Redesigning a minibinder against the protease Prp

The target was the ribosomal processing cysteine protease Prp from Clostridia.

Target sequence: MIRVVFWQGTGGTFTGFTVTGHAGYRPKGEDIVCAAVSALAQTAVLSLKEHLEEEPVVSIQDGVLDCRLPAGLSPAGQEKARVILKTIEVGLKAIASDYRQYVAVEYKSI

Starting minibinder sequence: DLFFFFSGDGESETEKRIAREAASAYTRQIFLLLLLSEEEDGDDEELIEKVGRAAKRFALKYAEYVLSQ

Folding the sequences together gives this model.
């Protein structure tokens, strides 16, 4: 199962996310669920890098991606980050809805 | 290298490049969303919902295409 955790700060705003595990939907090299989750997660990271005044803090290990918003974002940067992370959360929740045995989206407070 | 298939070490360089290109292309769609959100005063949740659901469909269709080649 893939676990996607969205980290929430004050007021429930997303401050980052973590993707762990494997779907097990199809064999290695053929798992469209793993590939789709990876594509959306990387879209989030690339969007944050491209549109924020500071880069996100990213850690990647085999089967684990952790991404946290940088410190010191302006109000405009915070709004861009909110839009990006919420958009990807919607997409990941939609995948999880269709693949309930393989993907879970969870929320945790910092 | 940011892009890693959860499928492990069997992924070709062509598959990695195509998946990176799809993520890069959808990053541009996120940019358009950000611009539209700035023009629309107030709550942009309906637009975010639409773009997010489209992202899911794109990611699955792209994954099927790449993995069926």
């Amino acid at each position: 199962m893939i676990r996607v955790v969205f980290w929430q700060g004050t007021g429930g705003t997303f401050t980052g996310f973590t993707v762990t595990g494997h779907a097990g939907y199809r064999p290695k090299g053929e798992d469209i669920v793993c590939a789709a989750v990876s594509a959306l997660a990387q879209t989030a990271v690339l969007s944050l890098k491209e549109h924020l005044e500071e880069e996100p803090v990213v850690s990647i290990q085999d089967g684990v991606l952790d991404c946290r918003l940088p410190a010191g974002l302006s109000p405009a940067g915070q709004e861009k980050a909110r839009v990006i992370l919420k958009t990807i959360e919607v997409g990941l929740k939609a995948i999880a809805s269709d693949y309930r045995q393989y993907v879970a989206v969870e929320y945790k407070s910092i | 290298d940011l892009f890693f298939f959860f499928s492990g070490d069997g992924e070709s360089e062509t598959e990695k490049r195509i998946a990176r290109e799809a993520a890069s292309a959808y990053t541009r769609q996120i940019f358009l969303l950000l611009l539209l959100s700035e023009e629309e005063d107030g709550d942009d949740e309906e637009l975010i919902e639409k773009v997010g659901r489209a992202a899911k469909r794109f990611a699955l269709k792209y994954a099927e295409y790449v993995l069926s080649q």

All structures were computed rather than measured, as was every verdict on whether a change helped binding, hurt it or left it alone.

The first variant made two replacements in the starting design, F6L and I30H. The binder's Phe6, in a loop, lay against the target's Ile2, Val19, His22, Cys34, Val37 and Ser38, while Ile30, in the first helix, touched Ser47 and Thr87. The pair was predicted to weaken binding, so the starting design remained the template, the best design so far and the base for the next variant. Leu6 kept a backbone hydrogen bond to His22 but lost the packing against it and Ile2, and His30 found no stable partner. A polar ring may be a poor substitute for isoleucine here, though either replacement could have been responsible.

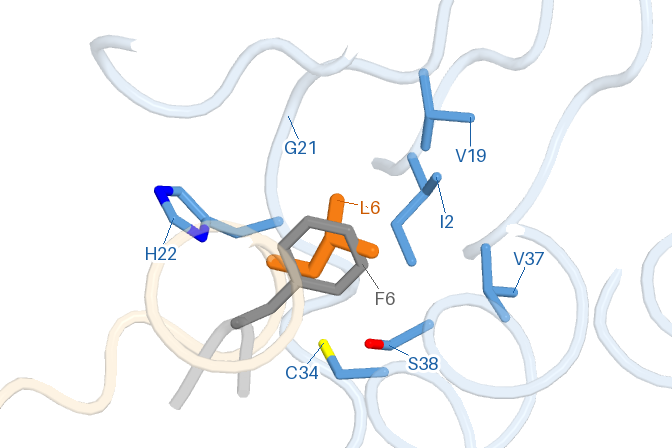
F6L, with the old side chain in gray, the new one in orange and target residues, including Val19, His22 and Cys34, in blue. Each close-up shows one of several predicted models, with close polar atoms joined by dashes; the text counts only contacts that most of the models share.

Next came D44E, in the binder's second helix. Asp44 formed a salt bridge with the target's Arg82 and sat near the like-charged Glu79. Predicted binding was essentially unchanged, and the template stayed. Glu44 had the same attraction and the same repulsion, so the extra length appeared to matter little.

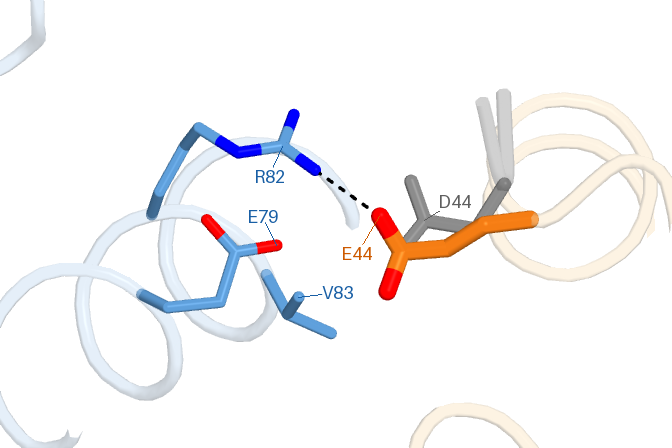
D44E beside the target's Glu79, Arg82 and Val83.

T27N replaced a first-helix threonine that rested on the target's Ser47 and Glu50. This variant was predicted to bind about as well as the template and was not kept. Asn27 hydrogen-bonded to both residues, and the binder's Phe5 picked up Ser38. Exposed polar groups already bond with water, which may be why the new bonds brought no gain.

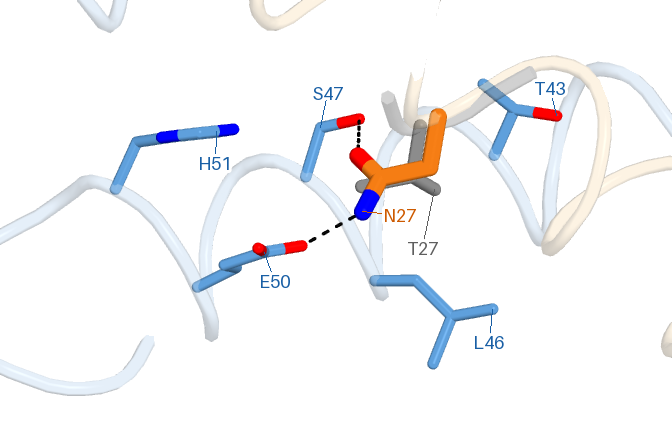
T27N with the target's Ser47, Glu50 and their neighbors.

I48E changed a second-helix residue that packed against the target's Val83, Lys86 and Thr87. It was predicted to weaken binding severely and was discarded. The binder could no longer be placed on the target with confidence, leaving no new contacts to read. Burying a charge against valine probably cost more than the nearby lysine could repay.

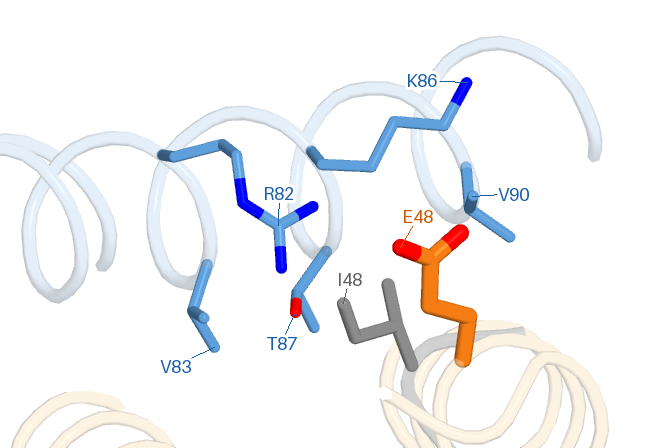
I48E near the target's Val83, Lys86 and Thr87, with the variant overlaid on the template's pose.

The following variant combined I48M, at that same site, with V51P, whose original valine touched the target's Thr87. Together they were predicted to weaken binding greatly, and neither was retained. Again the binding position was uncertain. Proline lacks the backbone NH that a helix needs, making it a natural suspect, but methionine's share could not be separated out.

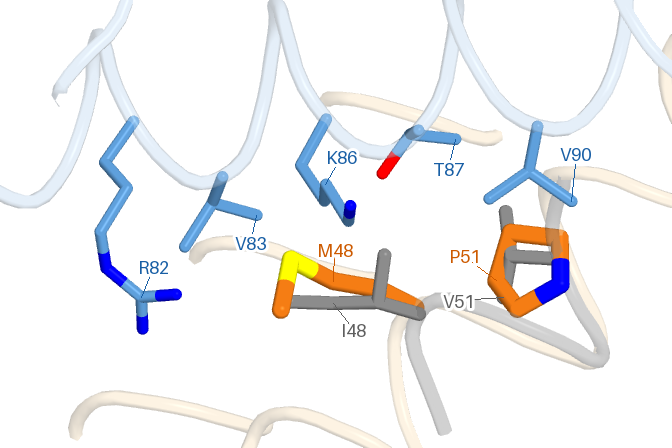
I48M and V51P facing the target's Val83, Lys86, Thr87 and Val90.

Near the end of the second helix, E64P replaced a glutamate that leaned on the target's Ile32. The predicted result was a large loss of binding, and the template stood. Pro64 still touched Ile32, so the contacts did not explain the drop. Proline may have disturbed the helix, which also presented Ala63 and Leu67 to that target residue.

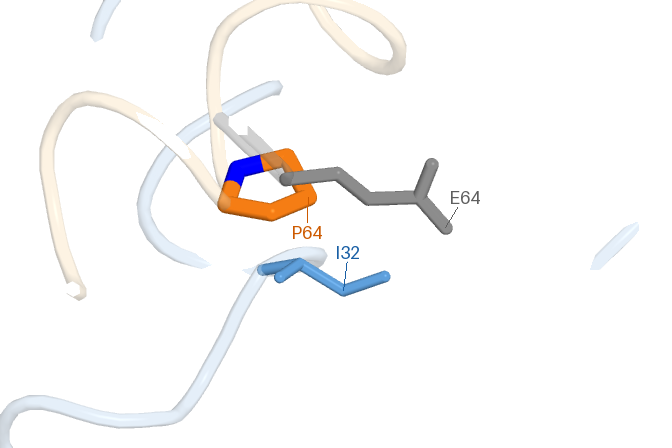
E64P next to the target's Ile32.

F6V returned to the loop phenylalanine and its broad patch around the target's Val19, His22 and Cys34. Binding was predicted to hold steady, and the replacement was not adopted. Val6 touched only Cys34 and Ser38, with no backbone bond to His22. The aromatic ring thus seemed dispensable, which pointed toward I30H as the trouble in the first variant, although leucine was never tested alone.

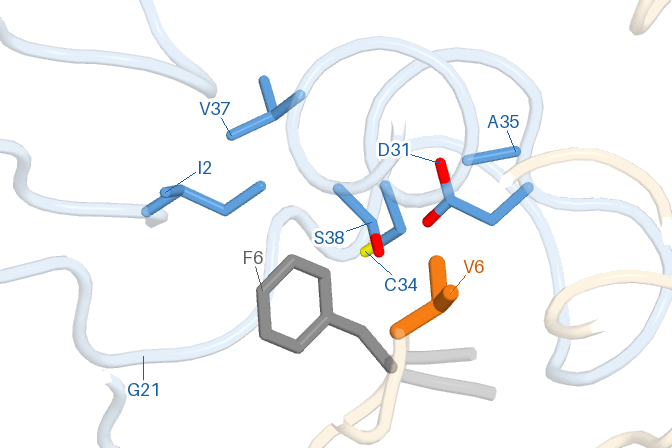
F6V among target residues including Cys34, Val37 and Ser38.

F4E and K56R were tried together. The binder's Phe4 only grazed the target's Ser38, Gln42 and Gly63, while Lys56, in the second helix, lay across Gly91, Ala94 and Ile95 and formed a salt bridge with Asp98. The pair made little difference to predicted binding and was set aside. Glu4 brushed Ile60, and Arg56 kept its predecessor's partners except Gly91. Elsewhere, the binder's Glu15 met Asp31 and its Tyr26 met Ile88. Changing a marginal contact and preserving a charge plausibly left the balance as it was.

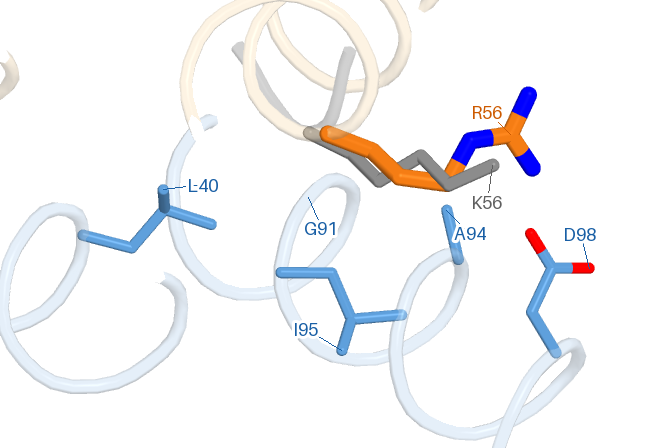
K56R with the target's Gly91, Ala94, Ile95 and Asp98.

K56A cut the same lysine, with its packing and its bridge to Asp98, down to a methyl group. This was predicted to strengthen binding, and the variant became the template. Ala56 sat on the target's Gly91 and Ile95 without a salt bridge. The binder's Thr27 now reached Thr43 and Leu46 and its Phe3 reached Leu65, while Tyr26 lost Thr43. A small, helix-favoring residue may have let the binder settle better against the glycine than lysine or arginine allowed.

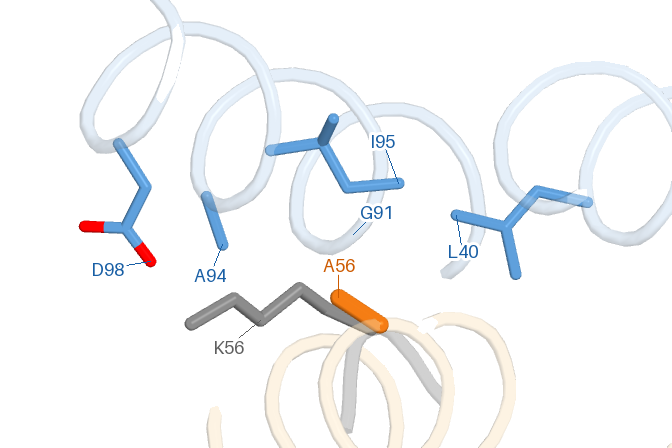
K56A opposite the target's Gly91, Ile95 and Asp98.

The next variant paired L34V with I48T. Leu34, in the binder's first helix, touched the target's His51, Lys80, Val83 and Ile84, and Ile48 shared Val83 with it. Binding was predicted to weaken, so both were dropped. Each smaller residue lost Val83, and Thr27 lost Thr43 and Leu46. The binder gained packing from Leu2 to Gln42 and a salt bridge from Glu38 to Lys80, but these apparently could not make up for the thinner hydrophobic cover.

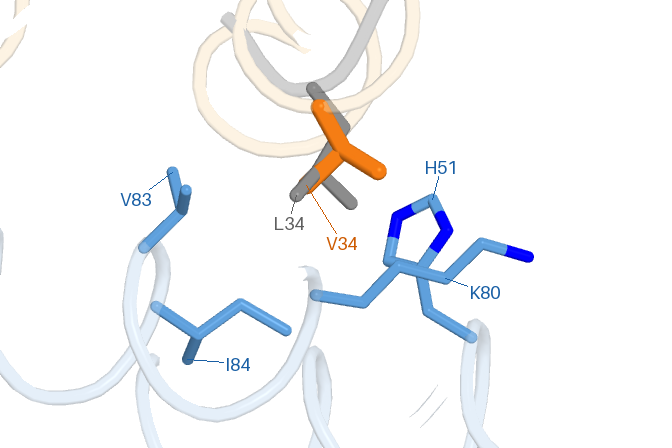
L34V with the target's His51, Lys80, Val83 and Ile84.

T27V and I48M altered the threonine now resting on the target's Thr43 and Leu46 and the isoleucine on Val83, Lys86 and Thr87. This combination was predicted to weaken binding and was not carried forward. Val27 kept only Leu46, the binder's Phe3 left Leu65, and Met48 retained all of isoleucine's partners. Losing the threonine hydroxyl or adding methionine's flexibility could have mattered, but neither was isolated.

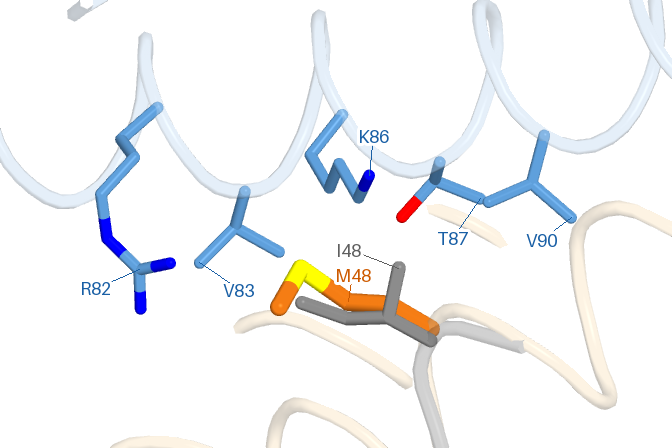
I48M against the target's Val83, Lys86 and Thr87.

F31K replaced a first-helix phenylalanine that packed on the target's His51. The lysine was predicted to strengthen binding and joined Ala56 in the template. Lys31 still lay against His51, while the binder's Leu2 gained Val45 and its Phe3 lost Leu65. Lysine can pack with its carbon chain and leave its charge in water, which may suit this polar spot. The target's Glu50 was nearby, although no salt bridge appeared.

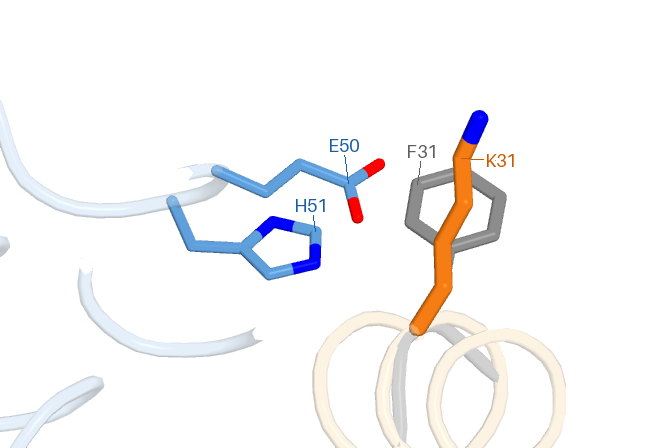
F31K beside the target's Glu50 and His51.

L60I changed a second-helix leucine in contact with the target's Ile32, Ala36 and Tyr99. Predicted binding was about the same, and leucine stayed. Ile60 lost Ile32 but kept the others, while the binder's Phe3 gained Gln42 and its Asp9 formed a salt bridge with Lys28. The site seemed to accept either hydrophobic shape.

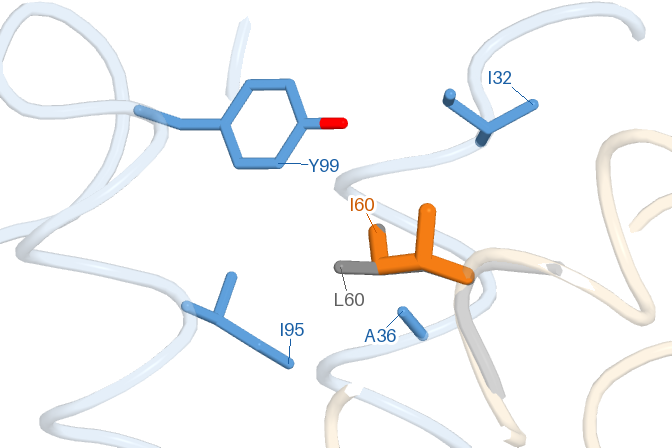
L60I with the target's Ile32, Ala36, Ile95 and Tyr99.

A55L enlarged a second-helix alanine that only just reached the target's Leu40. It was predicted neither to strengthen nor to weaken binding appreciably, and the template was unchanged. Leu55 made glancing contact with Leu40, Thr87 and Ile88, and the binder's Ile18 lost Ala35. There appeared to be room for leucine, but no snug fit.

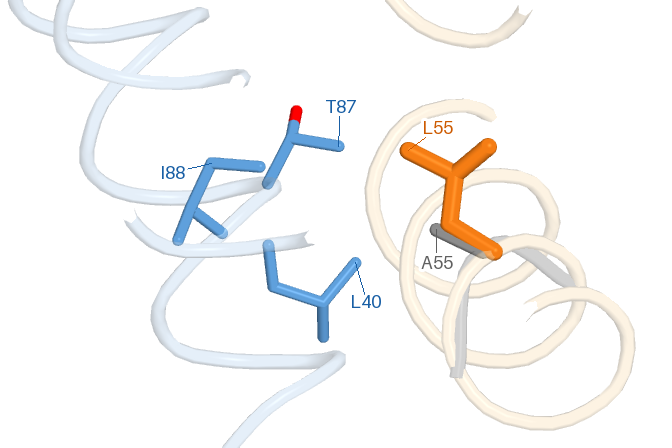
A55L near the target's Leu40, Thr87 and Ile88.

A55L was then combined with Y26N. Ala55 lay at the fringe of Leu40 as before, and Tyr26, in the first helix, was again touching the target's Thr43. The pair was predicted to strengthen binding, and both entered the template. Asn26 kept Thr43, which Leu55 now also brushed, along with Leu40, Thr87 and Ile88. Since A55L alone had been neutral, the gain seemed to need Y26N, either by itself or in partnership. Removing the bulky ring may have made room for leucine, though the contacts changed too little to establish this.

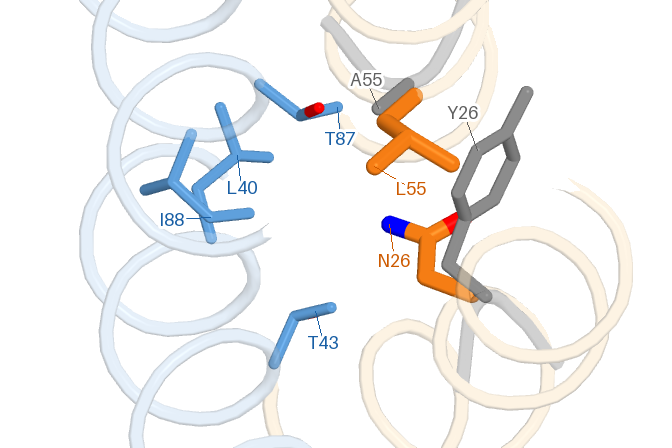
A55L and Y26N around the target's Leu40, Thr43, Thr87 and Ile88.

L60I was tried on this new template, where Leu60 still met the target's Ile32, Ala36 and Tyr99. Once more the prediction showed no real change in binding, and it was not kept. Ile60 again held Ala36 and Tyr99 without Ile32, suggesting that this tolerance did not depend on positions 26 and 55.

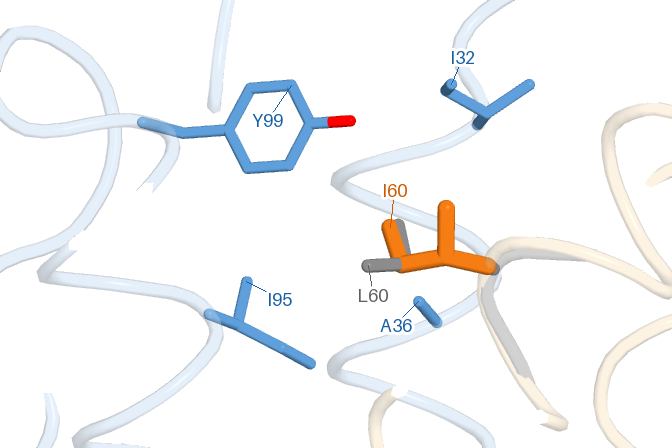
L60I amid the target's Ile32, Ala36 and Tyr99.

E49V replaced a second-helix glutamate that skimmed the target's Val90. Binding was predicted to be preserved, and the template stayed. Val49 packed against Val90, but this peripheral contact may have been too small to matter, or offset by valine's poorer fit to a helix.

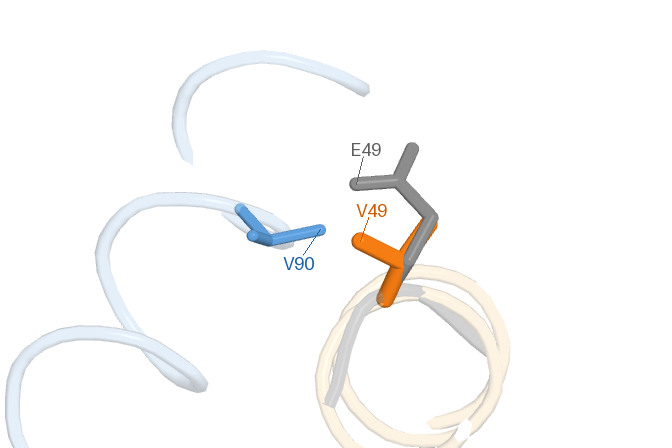
E49V next to the target's Val90.

Another variant joined I30V to D44E. The binder's Ile30 packed on the target's Ser47 and Thr87, and Asp44 lay between Arg82 and Glu79. Predicted binding stayed level, and neither was adopted. Val30 only grazed Thr43, Ser47 and Ile84. Glu44 behaved like aspartate, and the binder's Glu45 also bridged to Arg82. Position 30 seemed to tolerate a smaller nonpolar residue, though the added bridge could have masked a cost.

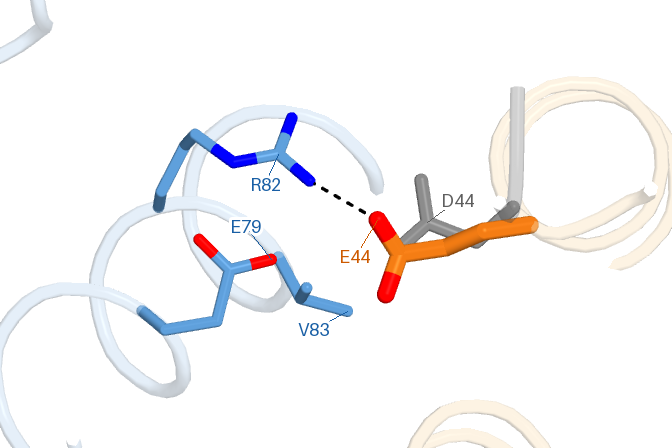
D44E with the target's Glu79 and Arg82.

The best design overall carried Y26N, F31K, A55L and K56A. It was predicted to bind far more strongly than the starting design, with a confidently modelled interface.

Final sequence: DLFFFFSGDGESETEKRIAREAASANTRQIKLLLLLSEEEDGDDEELIEKVGRALARFALKYAEYVLSQ

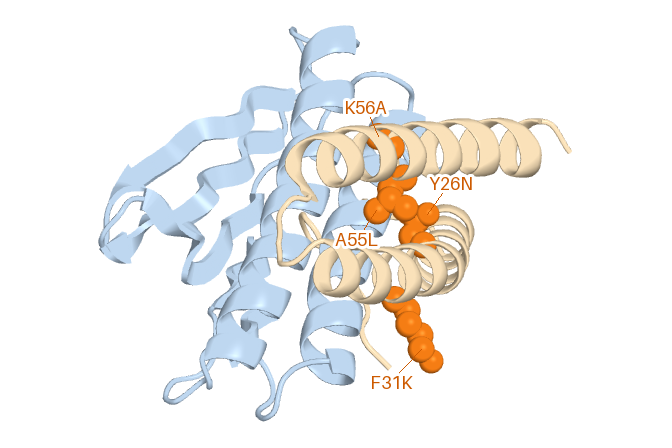
The final complex, with the target in pale blue, the binder in pale orange and side chains that differ from the start as orange spheres.

Against Prp, the predictions favor a binder that covers the target's Val83, Ile84 and Thr87 with nonpolar side chains, supplied here by Ile30, Leu33, Leu34, Ile48 and Val51. Isoleucine fared best at binder position 48, although methionine and threonine were tested only alongside other replacements. Leucine or isoleucine served at position 60, facing the target's Ala36 and Tyr99, and either acidic residue served at 44, facing Arg82. The loop's position 6 accepted valine as well as phenylalanine.

The predictions also favor alanine at binder position 56, opposite the target's Gly91 and Ile95, lysine at 31 beside His51, and asparagine at 26 with leucine at 55 near Thr43. They argue against a negative charge at 48, proline in the second helix, shrinking positions 34 and 48 together, and probably histidine at 30. Extra hydrogen bonds and salt bridges did not reliably strengthen predicted binding, and side-chain fit appeared to count for more.